Engineer: What is the target?

Analyst: It is a LytTR family DNA-binding domain-containing protein from Cohnella, possibly just one domain of it.

Engineer: The binder is an antibody Fv, with each chain numbered sequentially.

Target: MWLSVTRDQEGRSGLLNVSIEDVLYLESDFEKWVRVHTREEHFYIAGTLIYWTNAFQAAGHAFQKVDRNIVVHEPKIKRLDPVFAMAYFDCEIDKHAKKITLAQKYYKELVRKAGQHELTIMIAAAT

Starting binder: VH: EVQLVESGGGLVKPGGSLKLSCAASGFTFSTELMSWVRQTPEKRLEWVAMIRPNSNDKYYPDSVKGRFTISRDNAKNTLYLQMSSLRSEDTAMYYCARLIYGIPFDYWGQGTLVTVSA VL: DIQMTQSPASQSASLGESVTITCLASQTIKNALAWYQQKPGKSPQLLIYAASKLYDGVPSRFSGSGSGTKFSFKISSLQAEDFVSYYCQQGQTTTLTFGGGTKLEIK

The two are predicted to dock like this:
Amino acid sequence: MWLSVTRDQEGRSGLLNVSIEDVLYLESDFEKWVRVHTREEHFYIAGTLIYWTNAFQAAGHAFQKVDRNIVVHEPKIKRLDPVFAMAYFDCEIDKHAKKITLAQKYYKELVRKAGQHELTIMIAAAT
Amino acid sequence: EVQLVESGGGLVKPGGSLKLSCAASGFTFSTELMSWVRQTPEKRLEWVAMIRPNSNDKYYPDSVKGRFTISRDNAKNTLYLQMSSLRSEDTAMYYCARLIYGIPFDYWGQGTLVTVSA
Amino acid sequence: DIQMTQSPASQSASLGESVTITCLASQTIKNALAWYQQKPGKSPQLLIYAASKLYDGVPSRFSGSGSGTKFSFKISSLQAEDFVSYYCQQGQTTTLTFGGGTKLEIK
Repeated sequence: MWLSVTRDQEGRSGLLNVSIEDVLYLESDFEKWVRVHTREEHFYIAGTLIYWTNAFQAAGHAFQKVDRNIVVHEPKIKRLDPVFAMAYFDCEIDKHAKKITLAQKYYKELVRKAGQHELTIMIAAAT
Repeated sequence: EVQLVESGGGLVKPGGSLKLSCAASGFTFSTELMSWVRQTPEKRLEWVAMIRPNSNDKYYPDSVKGRFTISRDNAKNTLYLQMSSLRSEDTAMYYCARLIYGIPFDYWGQGTLVTVSA
Repeated sequence: DIQMTQSPASQSASLGESVTITCLASQTIKNALAWYQQKPGKSPQLLIYAASKLYDGVPSRFSGSGSGTKFSFKISSLQAEDFVSYYCQQGQTTTLTFGGGTKLEIK
């Protein structure tokens, strides 16, 4: 299943298609843009995070709001950092790794899902 | 090429206020944990403030809590530190720095000097 | 808060020698320790993270070891540019703390 996106905020670059399976998360400034993040790059779509969350969920994709401006493709999360409540999309990370913030309540929800084997997530050690 | 450029330092009297700025470029600022770290005249390094990409989440040590406010403008790629009720012990070089998981402060600015003196 | 006790505060050595600097944490920080170099008039520069991993572009004469509460930083075959200051820093908690620093001086 495909998502139609643009390379720029105004749609001037034209439409191209991105597989939903390559989408890691959506990000918004709440004014002009919604960014669609893949592993290597990002793209832009029109609309709101609420609209896209509803649309993806209705189509059977596990997208969840995890912070005020972040909607994540939940099965793509592979690693959690408990100290700063951050999520990563690979178990091994470098300085270029994409990451998102988590509201405390959603961090706890992800830990619960990992403990119940609903998601495969590595939780980094905490104090 | 990453750059962090601090500004707004200067001489202020005890009890005064000052606002520092840090202009960031060469990386995606909006997704990074950003921090202020100061170095005293005795060369001691002290973490002063940290802000998550969602600007509602801010952290401070007890020594500055209630007096300093970190903030960010992700549209302008700018980090701020509002300092108030300044004391002589706040005299330091103030650095803007990026904190990342597993690689603590990997990018630092050049610093801006704050002197609190009567 | 986690206190970081760095020793020695200063060290004299000659070119080509090796030196070791120690940091002790007041409680376990696992491997959440970084080492920084600071040249006079410059900001700190990251050398070592995760106790033992070299940051990009750092010469291999720098190394780090340890876990839990005791950590060591070693410079092998000292070069002239190495006679500057060094700091450790723990990142295990949101209250980040630094060691007191070590000034390395040429004999």

Where does it sit?

Analyst: It covers several strands and loops, around the target's hydrophobic F84 and I93 and its charged E27, D67 and K99. All structures and effects on binding here come from computer prediction, not from measurement.

Engineer: What does R to K at heavy position 52, in CDR-H2, do?

Analyst: Predicted binding is stronger. Arginine forms a salt bridge with target D67 and hydrogen bonds to the backbone of target F84, A85 and L102. Of these, lysine keeps only the F84 bond, while resting against target F84 and T101. Heavy N56 gains a hydrogen bond to target R68, but the contacts don't clearly explain the improvement. This variant becomes the template, the design that further swaps build on.

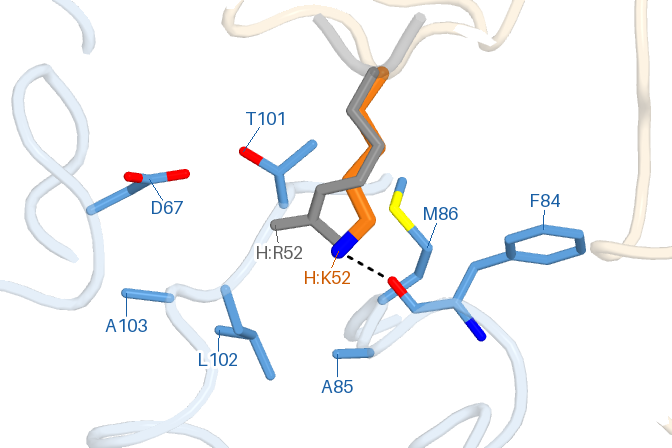
R to K at heavy 52 near target D67, F84 and T101, with the old side chain gray, the new one orange and target residues blue. Each close-up shows one of several predicted models, with close polar atoms joined by dashes; only those that persist from model to model count as bonds in the text.

Engineer: And G to L at heavy 102, in CDR-H3?

Analyst: It is predicted to bind more tightly. Glycine only grazes the target, whereas leucine reaches target A126, plausibly adding nonpolar contact. Elsewhere, heavy P53 meets target M86 and heavy R98 hydrogen bonds to the backbone of target K95, though the heavy N56 bond goes. The leucine joins the template.

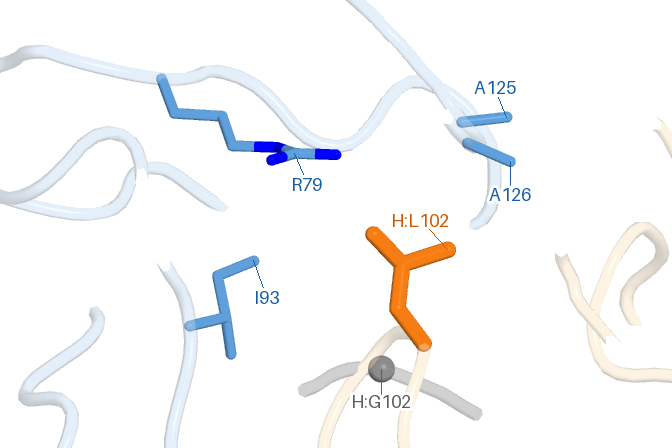
G to L at heavy 102 near target I93, A125 and A126, with the old binder overlaid on the new pose.

Engineer: What about S to Y at heavy 30 with I to R at heavy 103?

Analyst: Predicted binding is greatly improved. In CDR-H1, serine hydrogen bonds to target R35, while the larger tyrosine bonds to and lies against both R35 and E27. In CDR-H3, isoleucine touches target D94, while arginine forms a salt bridge with target D81 and lies along V83 and F84. Both seem to match polar groups while covering more surface, but their shares can't be separated. Both enter the template.

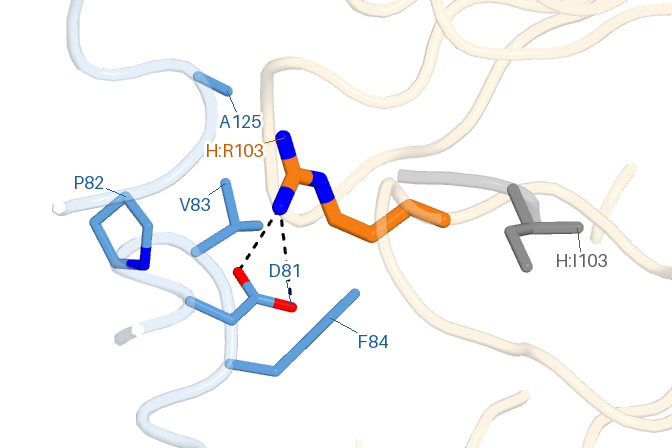
I to R at heavy 103 near target D81, V83 and F84, with the old binder overlaid on the new pose.

Engineer: How about N to L at heavy 56 with Y to L at heavy 101?

Analyst: This variant is predicted to bind much worse. In CDR-H2, leucine 56 leans on target R68, which asparagine hardly reaches. In CDR-H3, tyrosine 101 touches target Y88, I93 and A124, and leucine loses A124. Heavy Y30 also loses its bond to target E27, and heavy D57 nears the like-charged target D67. This pairing can't assign blame, and neither swap is kept.

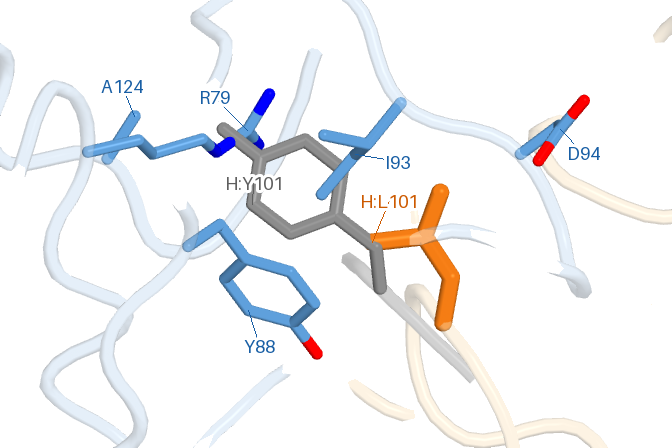
Y to L at heavy 101 near target Y88, I93 and A124.

Engineer: Take T to I at heavy 31 with G to F at light 91.

Analyst: Together they are expected to hurt badly. Heavy 31, in CDR-H1, only brushes target K99 either way. Light 91, in CDR-L3, trades a faint contact with target V83 for one with A126. The added bulk finds no real partner and may shift the loops, since heavy R98 loses its bond to target K95 and heavy Y101 leaves target A124. The template stays.

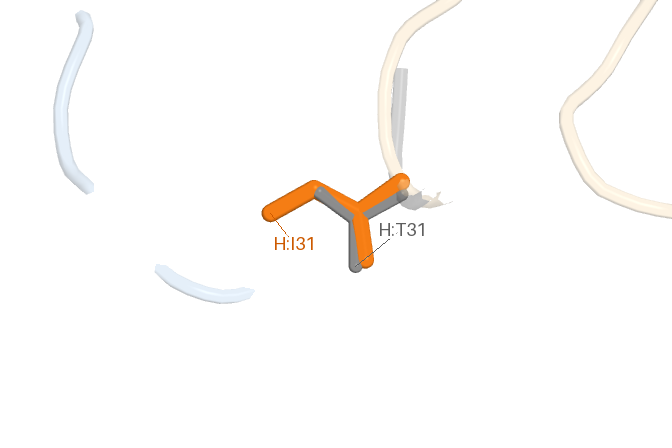
T to I at heavy 31, with no target residue close enough to draw.

Engineer: What if heavy 52 goes back from K to R?

Analyst: Predicted binding is essentially unchanged. Arginine regains the backbone bonds to target A85 and L102, though not the D67 salt bridge. Lysine's earlier edge apparently depends on its surroundings, and extra hydrogen bonds need not add up to a gain. Lysine remains.

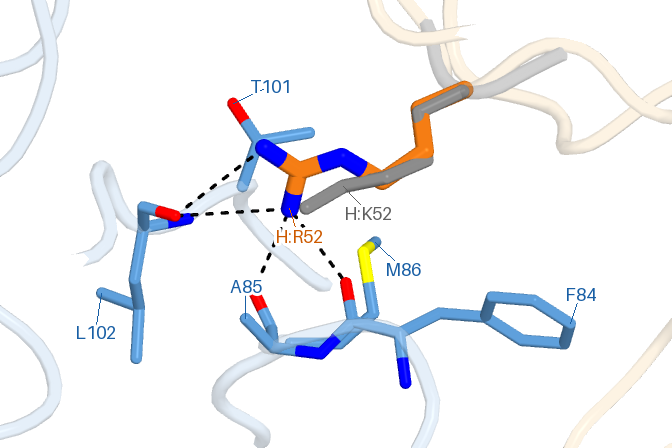
K to R at heavy 52 near target F84, A85 and L102.

Engineer: And L to Y at heavy 99, in CDR-H3?

Analyst: It is predicted to bind about as well. Tyrosine keeps leucine's contact with target F84 and adds a hydrogen bond to target D81. However, heavy R103 stops packing against D81 and heavy R98 nears the positive target K99, so gains and losses may cancel. The template keeps leucine.

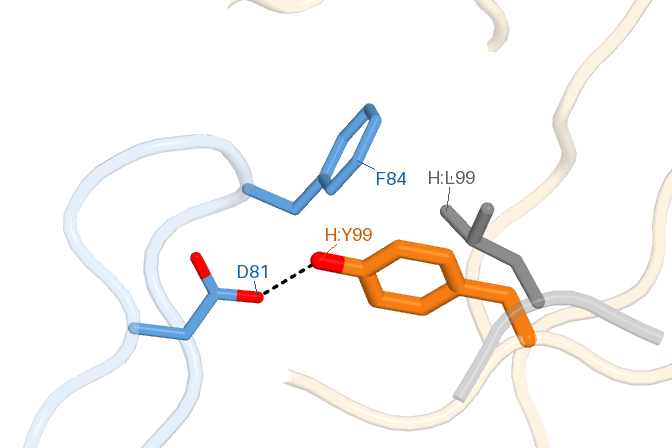
L to Y at heavy 99 near target D81 and F84.

Engineer: What does Y to R at heavy 101 do?

Analyst: Predicted binding is much weaker. Arginine still touches target Y88 and I93, exchanging A124 for T127, and heavy R98 loses its bond to target K95. A positive charge may sit poorly on this largely nonpolar patch. Tyrosine stays.

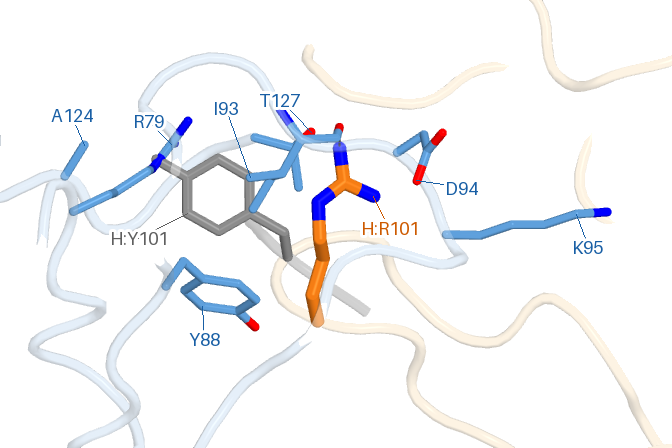
Y to R at heavy 101 near target R79, Y88, I93 and T127.

Engineer: Suppose it is Y to V at heavy 101, with L to V at light 96.

Analyst: That variant is predicted to bind far more weakly. Valine 101 holds target Y88 and I93 and trades A124 for D94. In CDR-L3, leucine 96 rests on target F84, whereas the shorter valine makes no lasting contact. Either swap could be responsible, and both are dropped.

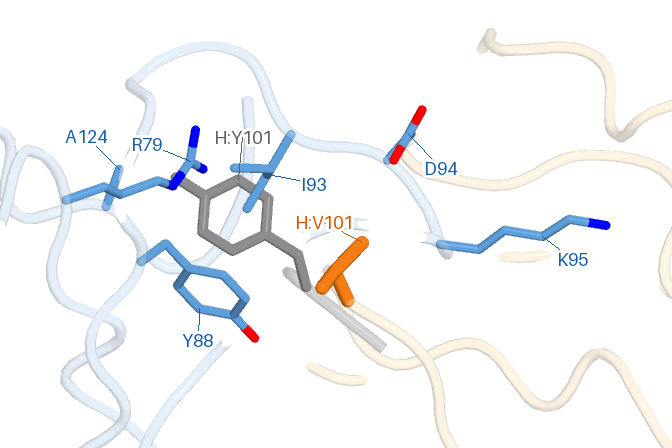
Y to V at heavy 101 near target Y88, I93 and D94.

Engineer: How does K to L at light 30, in CDR-L1, fare?

Analyst: There is little change in predicted binding. Lysine hydrogen bonds to the backbone of target A125 and touches A126 and T127. Leucine simply sits against A125 and A126, which suggests nonpolar contact can substitute at the target's tail. The template keeps lysine.

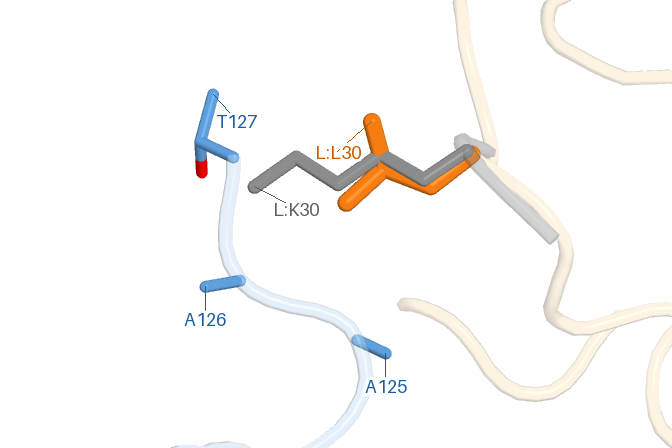
K to L at light 30 near target A125, A126 and T127.

Engineer: And P to H at heavy 53, in CDR-H2?

Analyst: This swap is expected to hurt. Proline rests on target M86, while histidine moves to target I100 and T101. Losing that nonpolar contact or proline's rigidity could be the cost. Proline remains.

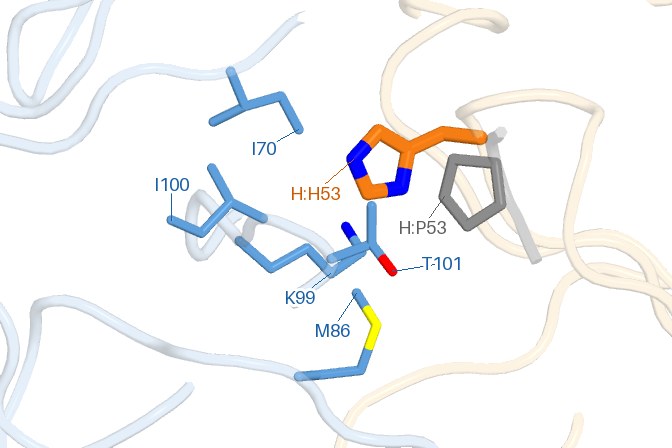
P to H at heavy 53 near target M86, I100 and T101.

Engineer: What about Y to V at heavy 101 alone?

Analyst: Predicted binding is about level with the template, which stays. Valine again keeps target Y88 and I93 and trades A124 for D94. So the ring is dispensable, and the earlier paired loss points to light 96, at least in that combination.

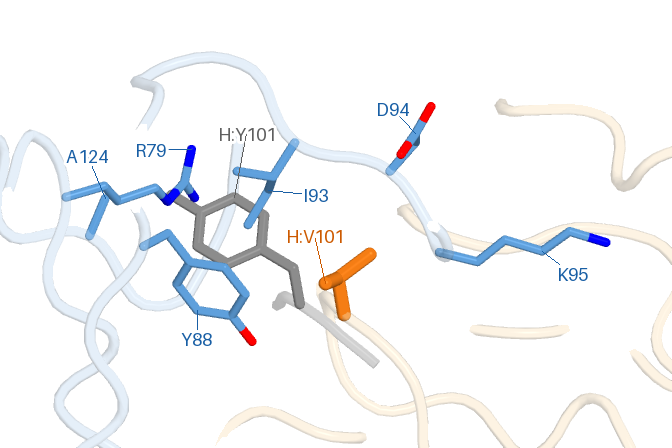
Y to V at heavy 101 near target Y88, I93, D94 and A124.

Engineer: And Y to L at heavy 101 alone?

Analyst: Predicted binding is sharply reduced, so tyrosine stays. Leucine keeps target Y88 and I93 and touches R79 instead of A124, while light Y55 leaves target K95. This swap could alone account for the earlier loss alongside heavy 56. Since valine also gives up A124, shape may matter more than that contact, but the cause is unclear.

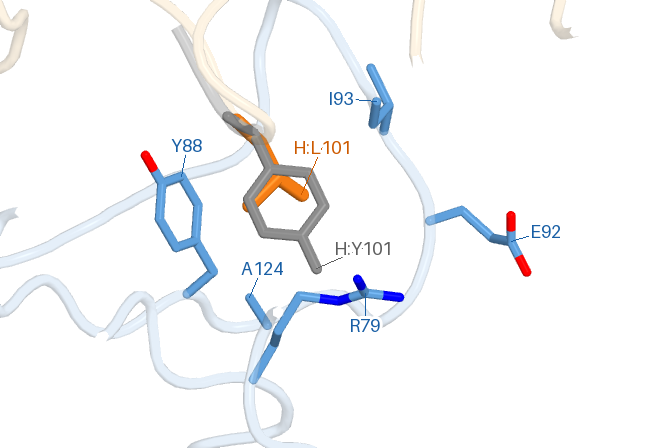
Y to L at heavy 101 near target R79, Y88 and I93.

Engineer: What of D to N at heavy 57 with Y to R at heavy 101?

Analyst: The pair is predicted to bind much worse. Position 57, in CDR-H2, barely reaches the target with either residue. Arginine 101 keeps target Y88 and I93, loses A124 and approaches the positive R79. Repulsion may contribute, and removing the charge at 57 brings no rescue. Neither swap is kept.

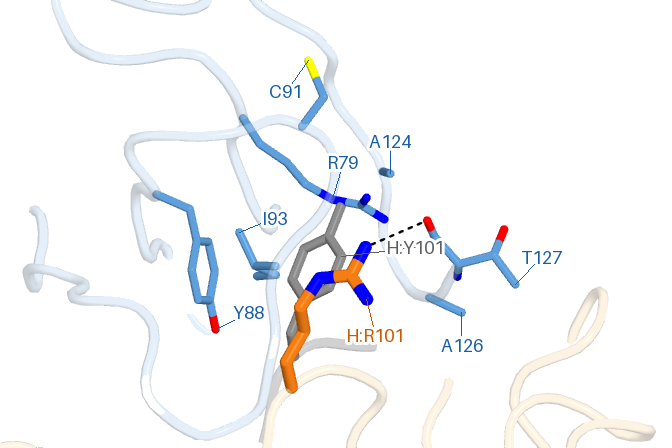
Y to R at heavy 101 near target R79, Y88 and I93.

Engineer: Which design comes out best overall?

Analyst: The template with heavy Y30, K52, L102 and R103, which is predicted to bind far better than the start and has a confidently modelled interface.

Its sequence: VH: EVQLVESGGGLVKPGGSLKLSCAASGFTFYTELMSWVRQTPEKRLEWVAMIKPNSNDKYYPDSVKGRFTISRDNAKNTLYLQMSSLRSEDTAMYYCARLIYLRPFDYWGQGTLVTVSA VL: DIQMTQSPASQSASLGESVTITCLASQTIKNALAWYQQKPGKSPQLLIYAASKLYDGVPSRFSGSGSGTKFSFKISSLQAEDFVSYYCQQGQTTTLTFGGGTKLEIK

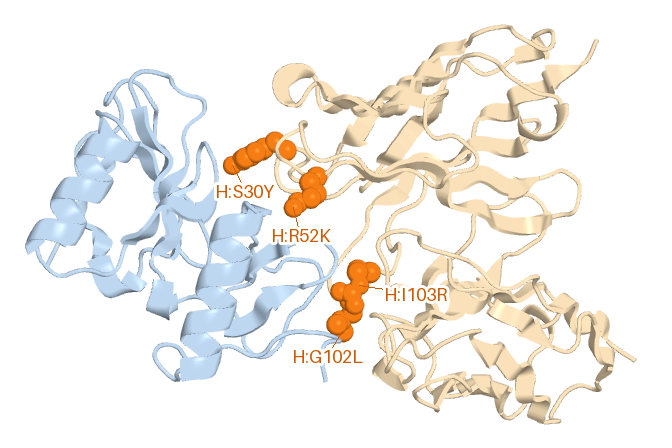
The whole final complex, with the target pale blue, the binder pale orange and side chains that differ from the start as orange spheres.

Engineer: So what does this target want from a binder?

Analyst: The predictions favor surrounding target F84 with hydrophobic side chains, including heavy L33, M50, Y59 and L99 and light L96. They favor pairing tyrosine at heavy 30, against target E27 and R35, with arginine at heavy 103, against target D81. Leucine is preferred to glycine at heavy 102, and lysine or arginine serves at heavy 52. Against target Y88 and I93, heavy 101 takes tyrosine or valine, while heavy 99 and light 30 allow some latitude.

They disfavor leucine or arginine at heavy 101, histidine in place of heavy P53, added bulk at heavy 31 and light 91 together, and probably a shorter side chain at light 96.